# Self-Test: Reading a Minibinder Interface on a YqaJ Recombinase Domain

Target, YqaJ viral recombinase domain-containing protein: MISDHDRSYYIGASDTQYVVGNWSTYSFERWYLTKVGMDRMSYSNDAMKAGTAYEHRILESLNLDGLEMDRQVIHGRLRVNLDGNTKDTIYEVKTYMFGKRFKPSKAYWEQVQVEMYATGLRKAFIVAYALQEDDYRNFYRKIEADRISFHPIDYDDEFITKMYLPRLELIIRCLDDGRFPREAV
Starting binder, an 89-residue minibinder: DDYEDVLRALERFLRSLDNPKNFKKEQREFRKNLDKVEDTEDLKRIVRFLLKVIRSGSGNNIEELREFLKELGKDNPKIGKALKEIEKE

The two are predicted to dock like this:
Amino acid sequence: MISDHDRSYYIGASDTQYVVGNWSTYSFERWYLTKVGMDRMSYSNDAMKAGTAYEHRILESLNLDGLEMDRQVIHGRLRVNLDGNTKDTIYEVKTYMFGKRFKPSKAYWEQVQVEMYATGLRKAFIVAYALQEDDYRNFYRKIEADRISFHPIDYDDEFITKMYLPRLELIIRCLDDGRFPREAV
Amino acid sequence: DDYEDVLRALERFLRSLDNPKNFKKEQREFRKNLDKVEDTEDLKRIVRFLLKVIRSGSGNNIEELREFLKELGKDNPKIGKALKEIEKE
């Protein structure tokens, strides 16, 4: 399992919504307390393995040349875990309810921005998979190609340099100093 | 759950260090919730964070927090023990 030091030292790409969001919200407060080791580690490894295996099966069904899965990239205080990548492209898997129109959320867009920043790759897709009711009960069901869609995400240098990095620096300082962040810039 | 309640009270209390109107109220609420926590590891997590806040800060509000934690250690044997164990780390 991840040590308390590792959780408080590294920021993940999936944390981006908290870094650039409103630091006064309950959800930010809960996230920050988790980062500083206040959670009671009560989750199961089996649930993590099932989720990862389902994402792997979606990515494998794409038949991408040179696909690597679960690559971890360390970039300073950033530790990003890619669902999948090729030499030049990131593939981030997201699921949604069948019958709905998938549109990448702001949080998904922000996550992929940081993945591109940390890796140096500048081409990315969200790979969206529509889940039917039965899929929620059985993650080993056959992957249906007609339920996959690709959503390109363009790299936004201004978001990274003007929004994300200044706020990331402040969060890192708070983590190192044991302070509770009080103001978003 | 008592631990979740104390974490919420802790967050409000620490934010009140910059707002003296609420300081006494939030201190009482935090102490009330902290007294309900029985698990030693939960207490050590909270005490360890308070010590980190104290070590990184300055001014009258941090001195008040330092004195508060010292009083807690005297009044609550579990907190006193946690302080001593953390100092050995």

The target site combines helix residues S8, Y26, E29, L33, V36, D176 and D177 with loop residues G37, M38, D39, R40, G178, R179, F180, P181 and R182. It therefore offers greasy surface (L33, V36, M38, F180), several positive arginines and a few acids. Every structure and binding result below comes from a structure prediction model, not from an experiment.

Each round changes the parent sequence, the best design so far. Try to answer each question before reading on.

## Round 1: D42Q

What happens when D42, on the binder's helix 3, becomes glutamine, trading a negative charge for a neutral amide?

The variant is expected to be a weaker binder, so the starting design remains the parent sequence. The model finds no reliable placement on the target for either version. There are no contacts to compare, and the cause stays open.

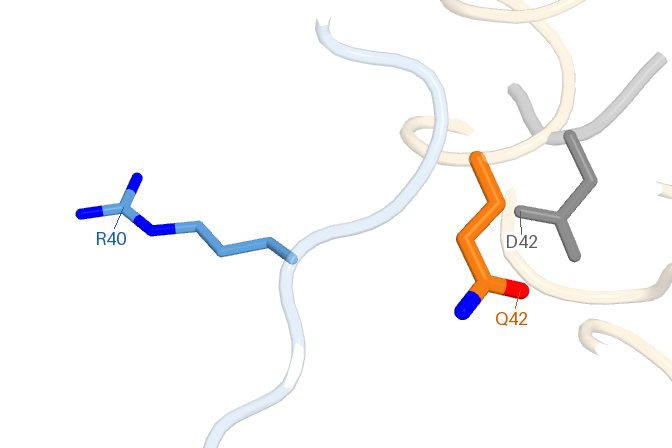
Close-up of D42Q, with the old side chain gray, the new one orange and target residue R40 blue. In every panel, a dashed line is a polar contact in that particular model; the discussion ignores those that don't recur across predictions.

## Round 2: S58A

S58 lies in the loop after helix 3. What does swapping its small polar side chain for alanine's methyl group do?

The substitution is computed to be highly favorable, and S58A joins the parent sequence. The parent had no trustworthy pose, but now the binder settles on the site. A58 rests against target D177, and its backbone hydrogen-bonds to target R179. A small, nonpolar side chain seems to suit this spot, though without an earlier pose the comparison is one-sided.

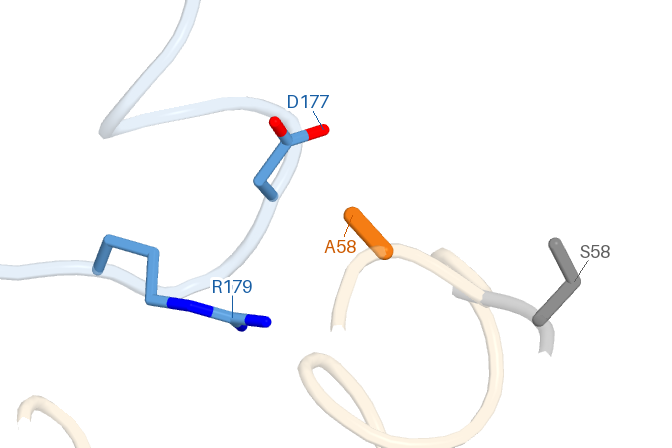
Close-up of S58A, the old binder laid onto the new pose, with target residues D177 and R179.

## Round 3: L14E + R15E

Both residues sit on helix 1. L14 leans on target F180, while R15 lies along target R182 despite their matching charges. What if both become glutamate?

The pair is expected to be a far weaker binder, and the parent sequence stands. The confident pose disappears. E14 puts a charge where a greasy side chain met an aromatic ring, a likely cost. R15E might have eased the repulsion with R182, but the two effects cannot be separated.

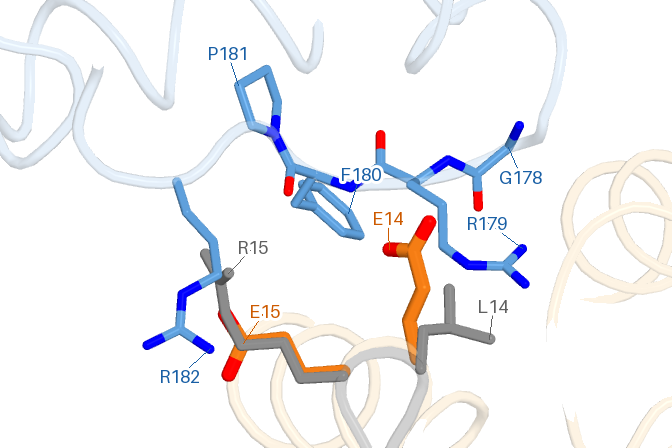
Close-up of L14E and R15E, the variant laid onto the earlier design's pose, with target residues G178, R179, F180, P181 and R182.

## Round 4: E4D + A58M

E4, on helix 1, forms a salt bridge with target R30. Can it be shortened to aspartate while A58 grows into methionine?

This combination is computed to be strongly unfavorable and is not kept. D4 preserves the salt bridge. M58, however, shifts its packing to R179, giving up both the D177 contact and the backbone hydrogen bond. New contacts from Y3 and I46 to target M38, and from E11 to target E29, do not make up for it. Methionine may simply be too large here, although E4D could also contribute.

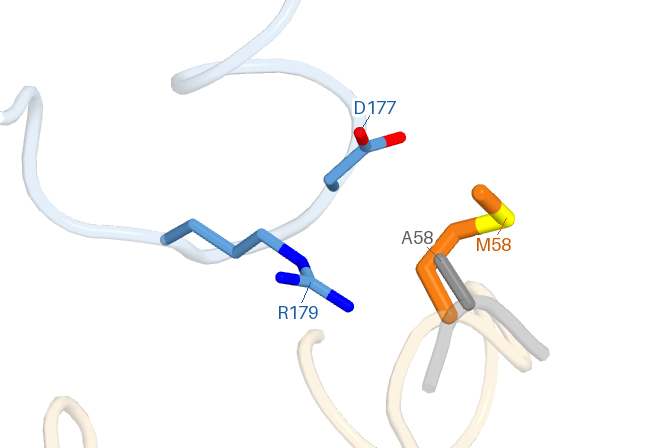
Close-up of A58M, with target residues D177 and R179.

## Round 5: E11D + L17E

On helix 1, E11 packs on target F180 but sits near the like-charged E29. L17 only grazes target R179. Would D11 and E17 serve better?

No: the double variant is expected to be a far weaker binder, and the parent sequence is unchanged. Yet the contacts look richer. D11 still meets F180 and gains a salt bridge with R182, E17 forms one with R179, and D42 now packs on R40. The only listed loss is K52's packing on D176. These contacts do not explain the result, which is a warning against simply counting salt bridges.

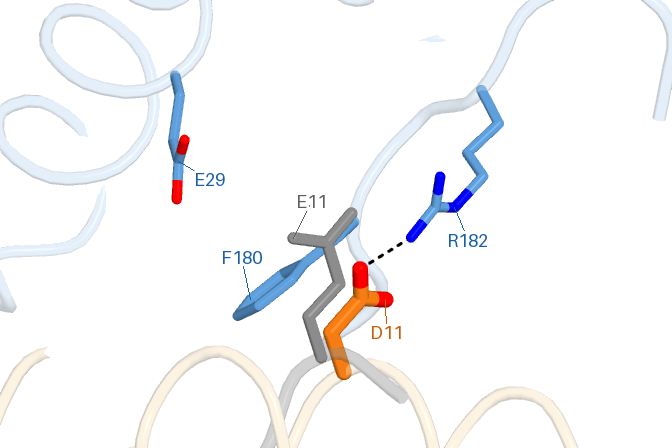
Close-up of E11D, with target residues E29, F180 and R182.

## Round 6: E11F + G59K

What if position 11 takes a large aromatic ring, while G59, a loop residue lightly touching target R179, becomes lysine?

The pair is computed to be strongly unfavorable, so neither change is carried forward. No dependable pose remains. Lysine brings a positive charge close to the positive R179, which may hurt, but phenylalanine's bulk could matter as well. Nothing here isolates either one.

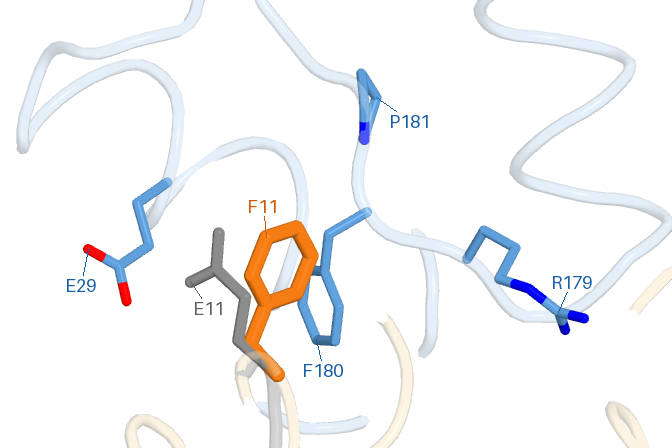
Close-up of E11F, the variant laid onto the earlier design's pose, with target residues E29, R179, F180 and P181.

## Round 7: E4K + R15L

E4 pairs with target R30, and R15 packs along target R182. What follows if the first reverses its charge and the second becomes greasy?

A far weaker binder is expected, and the parent sequence stays put. The model loses its confident placement. K4 would set positive against positive at R30, a plausible penalty. R15L removes the arginine beside R182 in the same step, so the blame cannot be assigned.

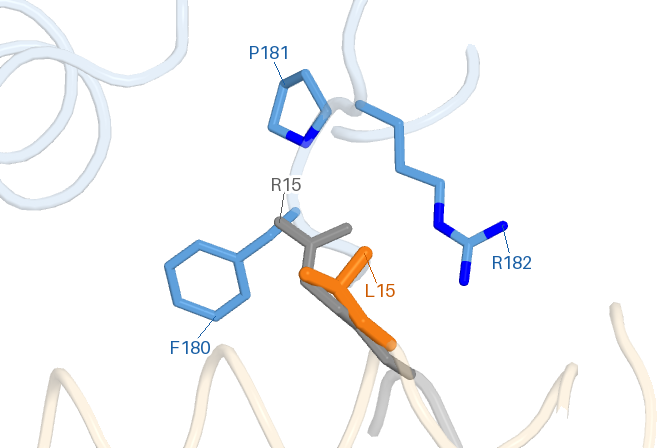
Close-up of R15L, with target residues F180, P181 and R182.

## Round 8: L7M + E11L

L7, on helix 1, packs on target L33 and M38. How does methionine do there when E11 also becomes leucine?

The variant is computed to be unfavorable, though less severely than the previous one, and the parent sequence is retained. M7 keeps both of its contacts. L11 packs on E29 and L33 but no longer on F180. Elsewhere, E4 and R8 pick up Y26 and R15 bridges to E29, while R15 leaves R182 and F49 leaves G178. Losing contact with F180 may be part of the cost, but the mixed picture does not settle it.

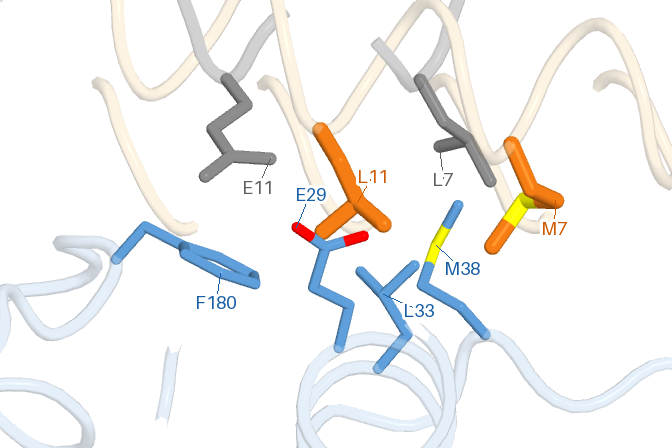
Close-up of L7M and E11L, with target residues E29, L33, M38 and F180.

## Round 9: D1E + R45I

D1, at the binder's start, forms a salt bridge with target R40. R45, on helix 3, packs on target M38 and R40. Can they become glutamate and isoleucine?

This pair is expected to be a far weaker binder and is set aside. The confident pose is gone. D1E keeps the negative charge, whereas R45I swaps a long, charged side chain for a shorter, greasy one that may cover less of M38 and R40. That remains a suspicion, since the changes arrive together.

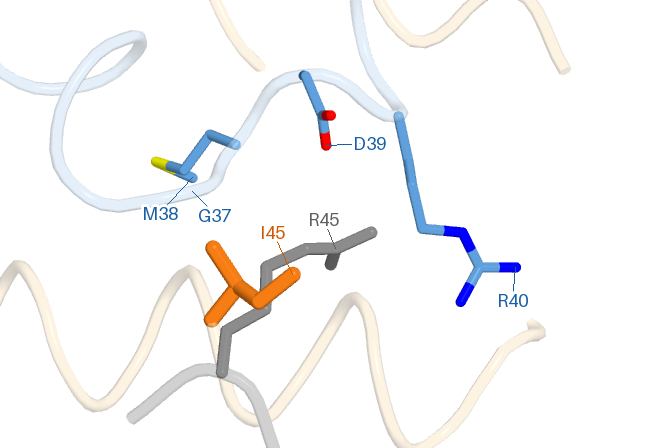
Close-up of R45I, with target residues G37, M38, D39 and R40.

## Round 10: D1Q + S56H

S56, near the end of helix 3, packs on target D177 and its side chain hydrogen-bonds to that residue's backbone. What if it becomes histidine, while D1 loses its charge as glutamine?

The result is computed to be strongly unfavorable, leaving the parent sequence as it was. No reliable pose survives. Histidine is much larger than serine and may crowd this position. The missing charge at D1 is a second possible factor.

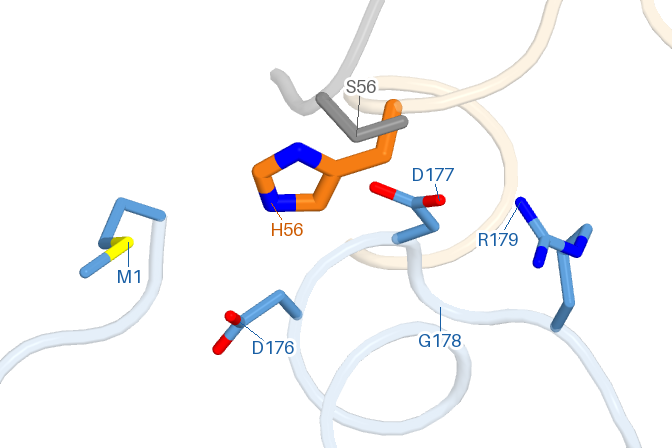
Close-up of S56H, with target residues M1, D176, D177, G178 and R179.

## Round 11: D42E + F49M

D42 now forms a salt bridge with target R40. F49, also on helix 3, packs on target V36, M38, G178 and F180. Do a longer acid and a flexible methionine work as replacements?

They are expected to make a far weaker binder, and they are dropped. The placement is no longer confident. F49 touches more of the target than most binder residues, and methionine lacks its aromatic ring, so that loss may weigh heavily. D42E keeps the charge but cannot be cleared of blame.

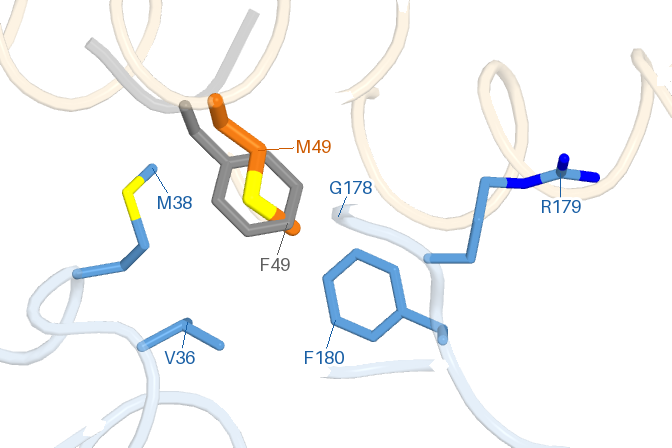
Close-up of F49M, with target residues V36, M38, G178, R179 and F180.

## Round 12: E11V + L14I

Position 11 is tried again, this time as valine, while L14 becomes the similarly greasy isoleucine. Does this help?

Yes: the pair is computed to be favorable, and both substitutions enter the parent sequence. V11 packs on E29, L33 and F180, and I14 stays on F180. R15 swaps its packing on R182 for a salt bridge with E29 and a hydrogen bond to the backbone of W23, while R8 reaches Y26. Removing the negative charge near E29 probably helps, provided F180 stays covered, as it did not with L11.

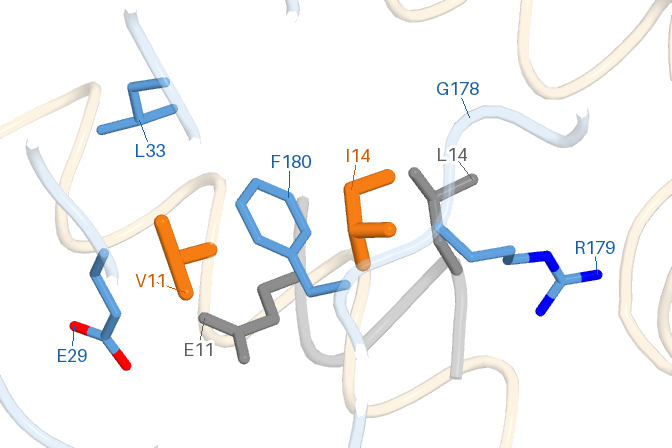
Close-up of E11V and L14I, with target residues E29, L33, G178, R179 and F180.

## Round 13: G59H + N61L

G59 barely contacts target R179, and N61, further along the loop, has no steady contact. What do histidine and leucine bring?

Together they are expected to make a stronger binder, and both are carried forward. The H59 side chain hydrogen-bonds to the backbone of D177 and G178 and packs on R179. L61 still touches nothing consistently. R15 returns to R182, giving up its E29 and W23 contacts, and R8 leaves Y26. The new contacts at H59 offer a likely reason, but N61L is not tested separately.

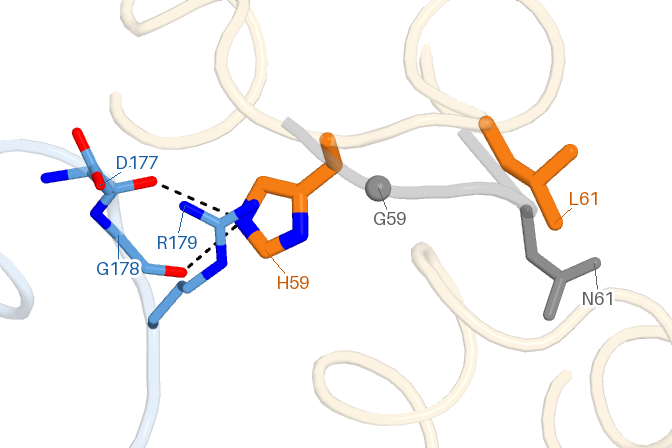
Close-up of G59H and N61L, with target residues D177, G178 and R179.

## Round 14: D1S + S56A

D1 has its salt bridge with R40, and S56 its hydrogen bond to the backbone of D177. Can the binder give up both?

It can: this variant is computed to be favorable and becomes the parent sequence. S1 has no steady contact, and A56 keeps only its packing on D177. K52 also loses a hydrogen bond to the backbone of L175, and H59 loses its two. The contacts argue against the improvement rather than explaining it.

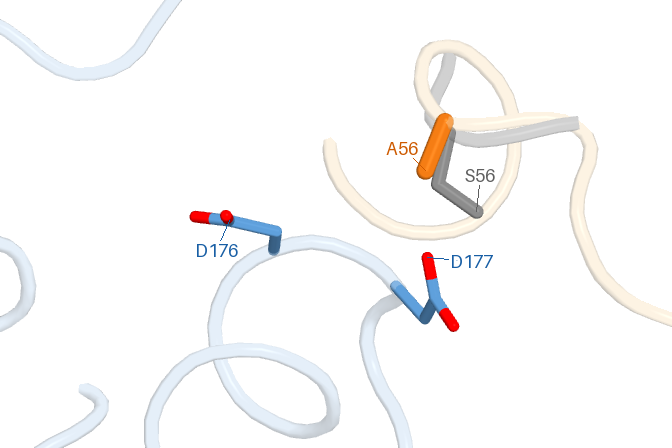
Close-up of S56A, with target residues D176 and D177.

## Round 15: A56S + A58G

What if serine returns at position 56 while A58 is trimmed to glycine?

The pair is expected to be a weaker binder, so the parent sequence keeps both alanines. S56 regains its hydrogen bond, H59 recovers one to G178, and V11 adds L33. G58 keeps its backbone hydrogen bond to R179 but loses the packing on D177, and F49 loses G178. With no side chain, glycine cannot replace alanine's contact, which may explain part of the drop.

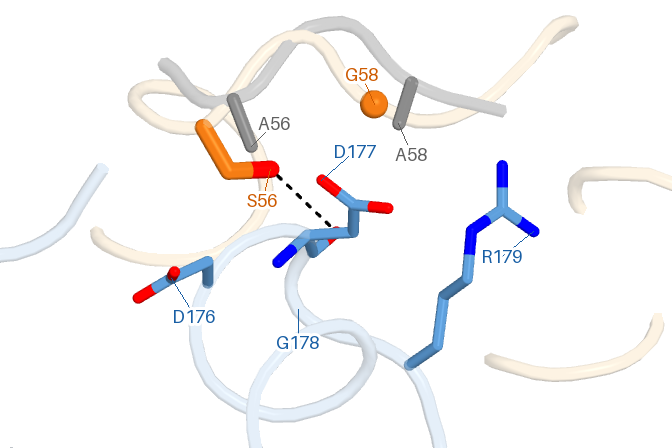
Close-up of A56S and A58G, with target residues D176, D177, G178 and R179.

## The design that comes out ahead

The overall best is the Round 14 design, predicted to bind far better than the start. It carries D1S, E11V, L14I, S56A, S58A, G59H and N61L.

Final binder: SDYEDVLRALVRFIRSLDNPKNFKKEQREFRKNLDKVEDTEDLKRIVRFLLKVIRAGAHNLIEELREFLKELGKDNPKIGKALKEIEKE

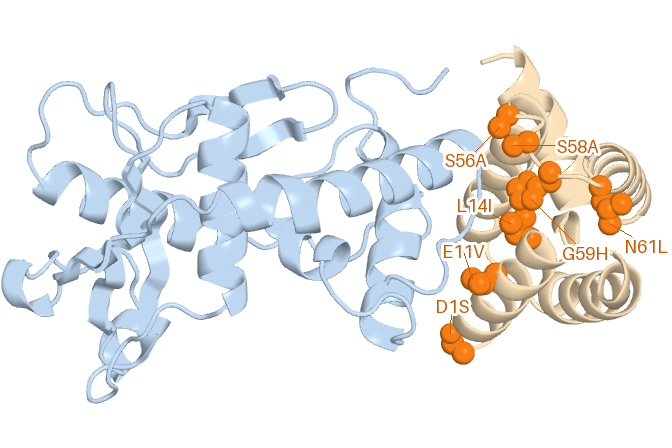
The whole final complex, with the target pale blue, the binder pale orange and the side chains that differ from the start shown as orange spheres.

## What this target wants from a binder

The predictions favor a greasy stripe on helix 1. L7 covers L33 and M38, while V11 and I14 meet F180. At position 11, valine does best in the combinations tried; the acids sit near E29, and leucine loses F180. At position 14, leucine and isoleucine both pack well, while glutamate appears only in a failed pair.

On helix 3, F49 is the broad aromatic anchor over V36, M38, G178 and F180, and R45 lies across M38, D39 and R40. Their replacements fare badly, though always alongside another change.

Charge helps when it is well placed: D42 pairs with R40, and D18 with R179. R15 is worth keeping beside R182 despite the like charges, since both variants lacking it fall far behind. Yet D1's salt bridge proves dispensable in a winning pair, and added bridges do not rescue Round 5.

Near D177, small side chains are favored: alanine at 56 and 58, with histidine at 59 against R179. Avoid bulk at 56 and 58, lysine at 59, and acids facing E29. Most of these cautions come from paired substitutions, so treat them as leads to test, not as rules.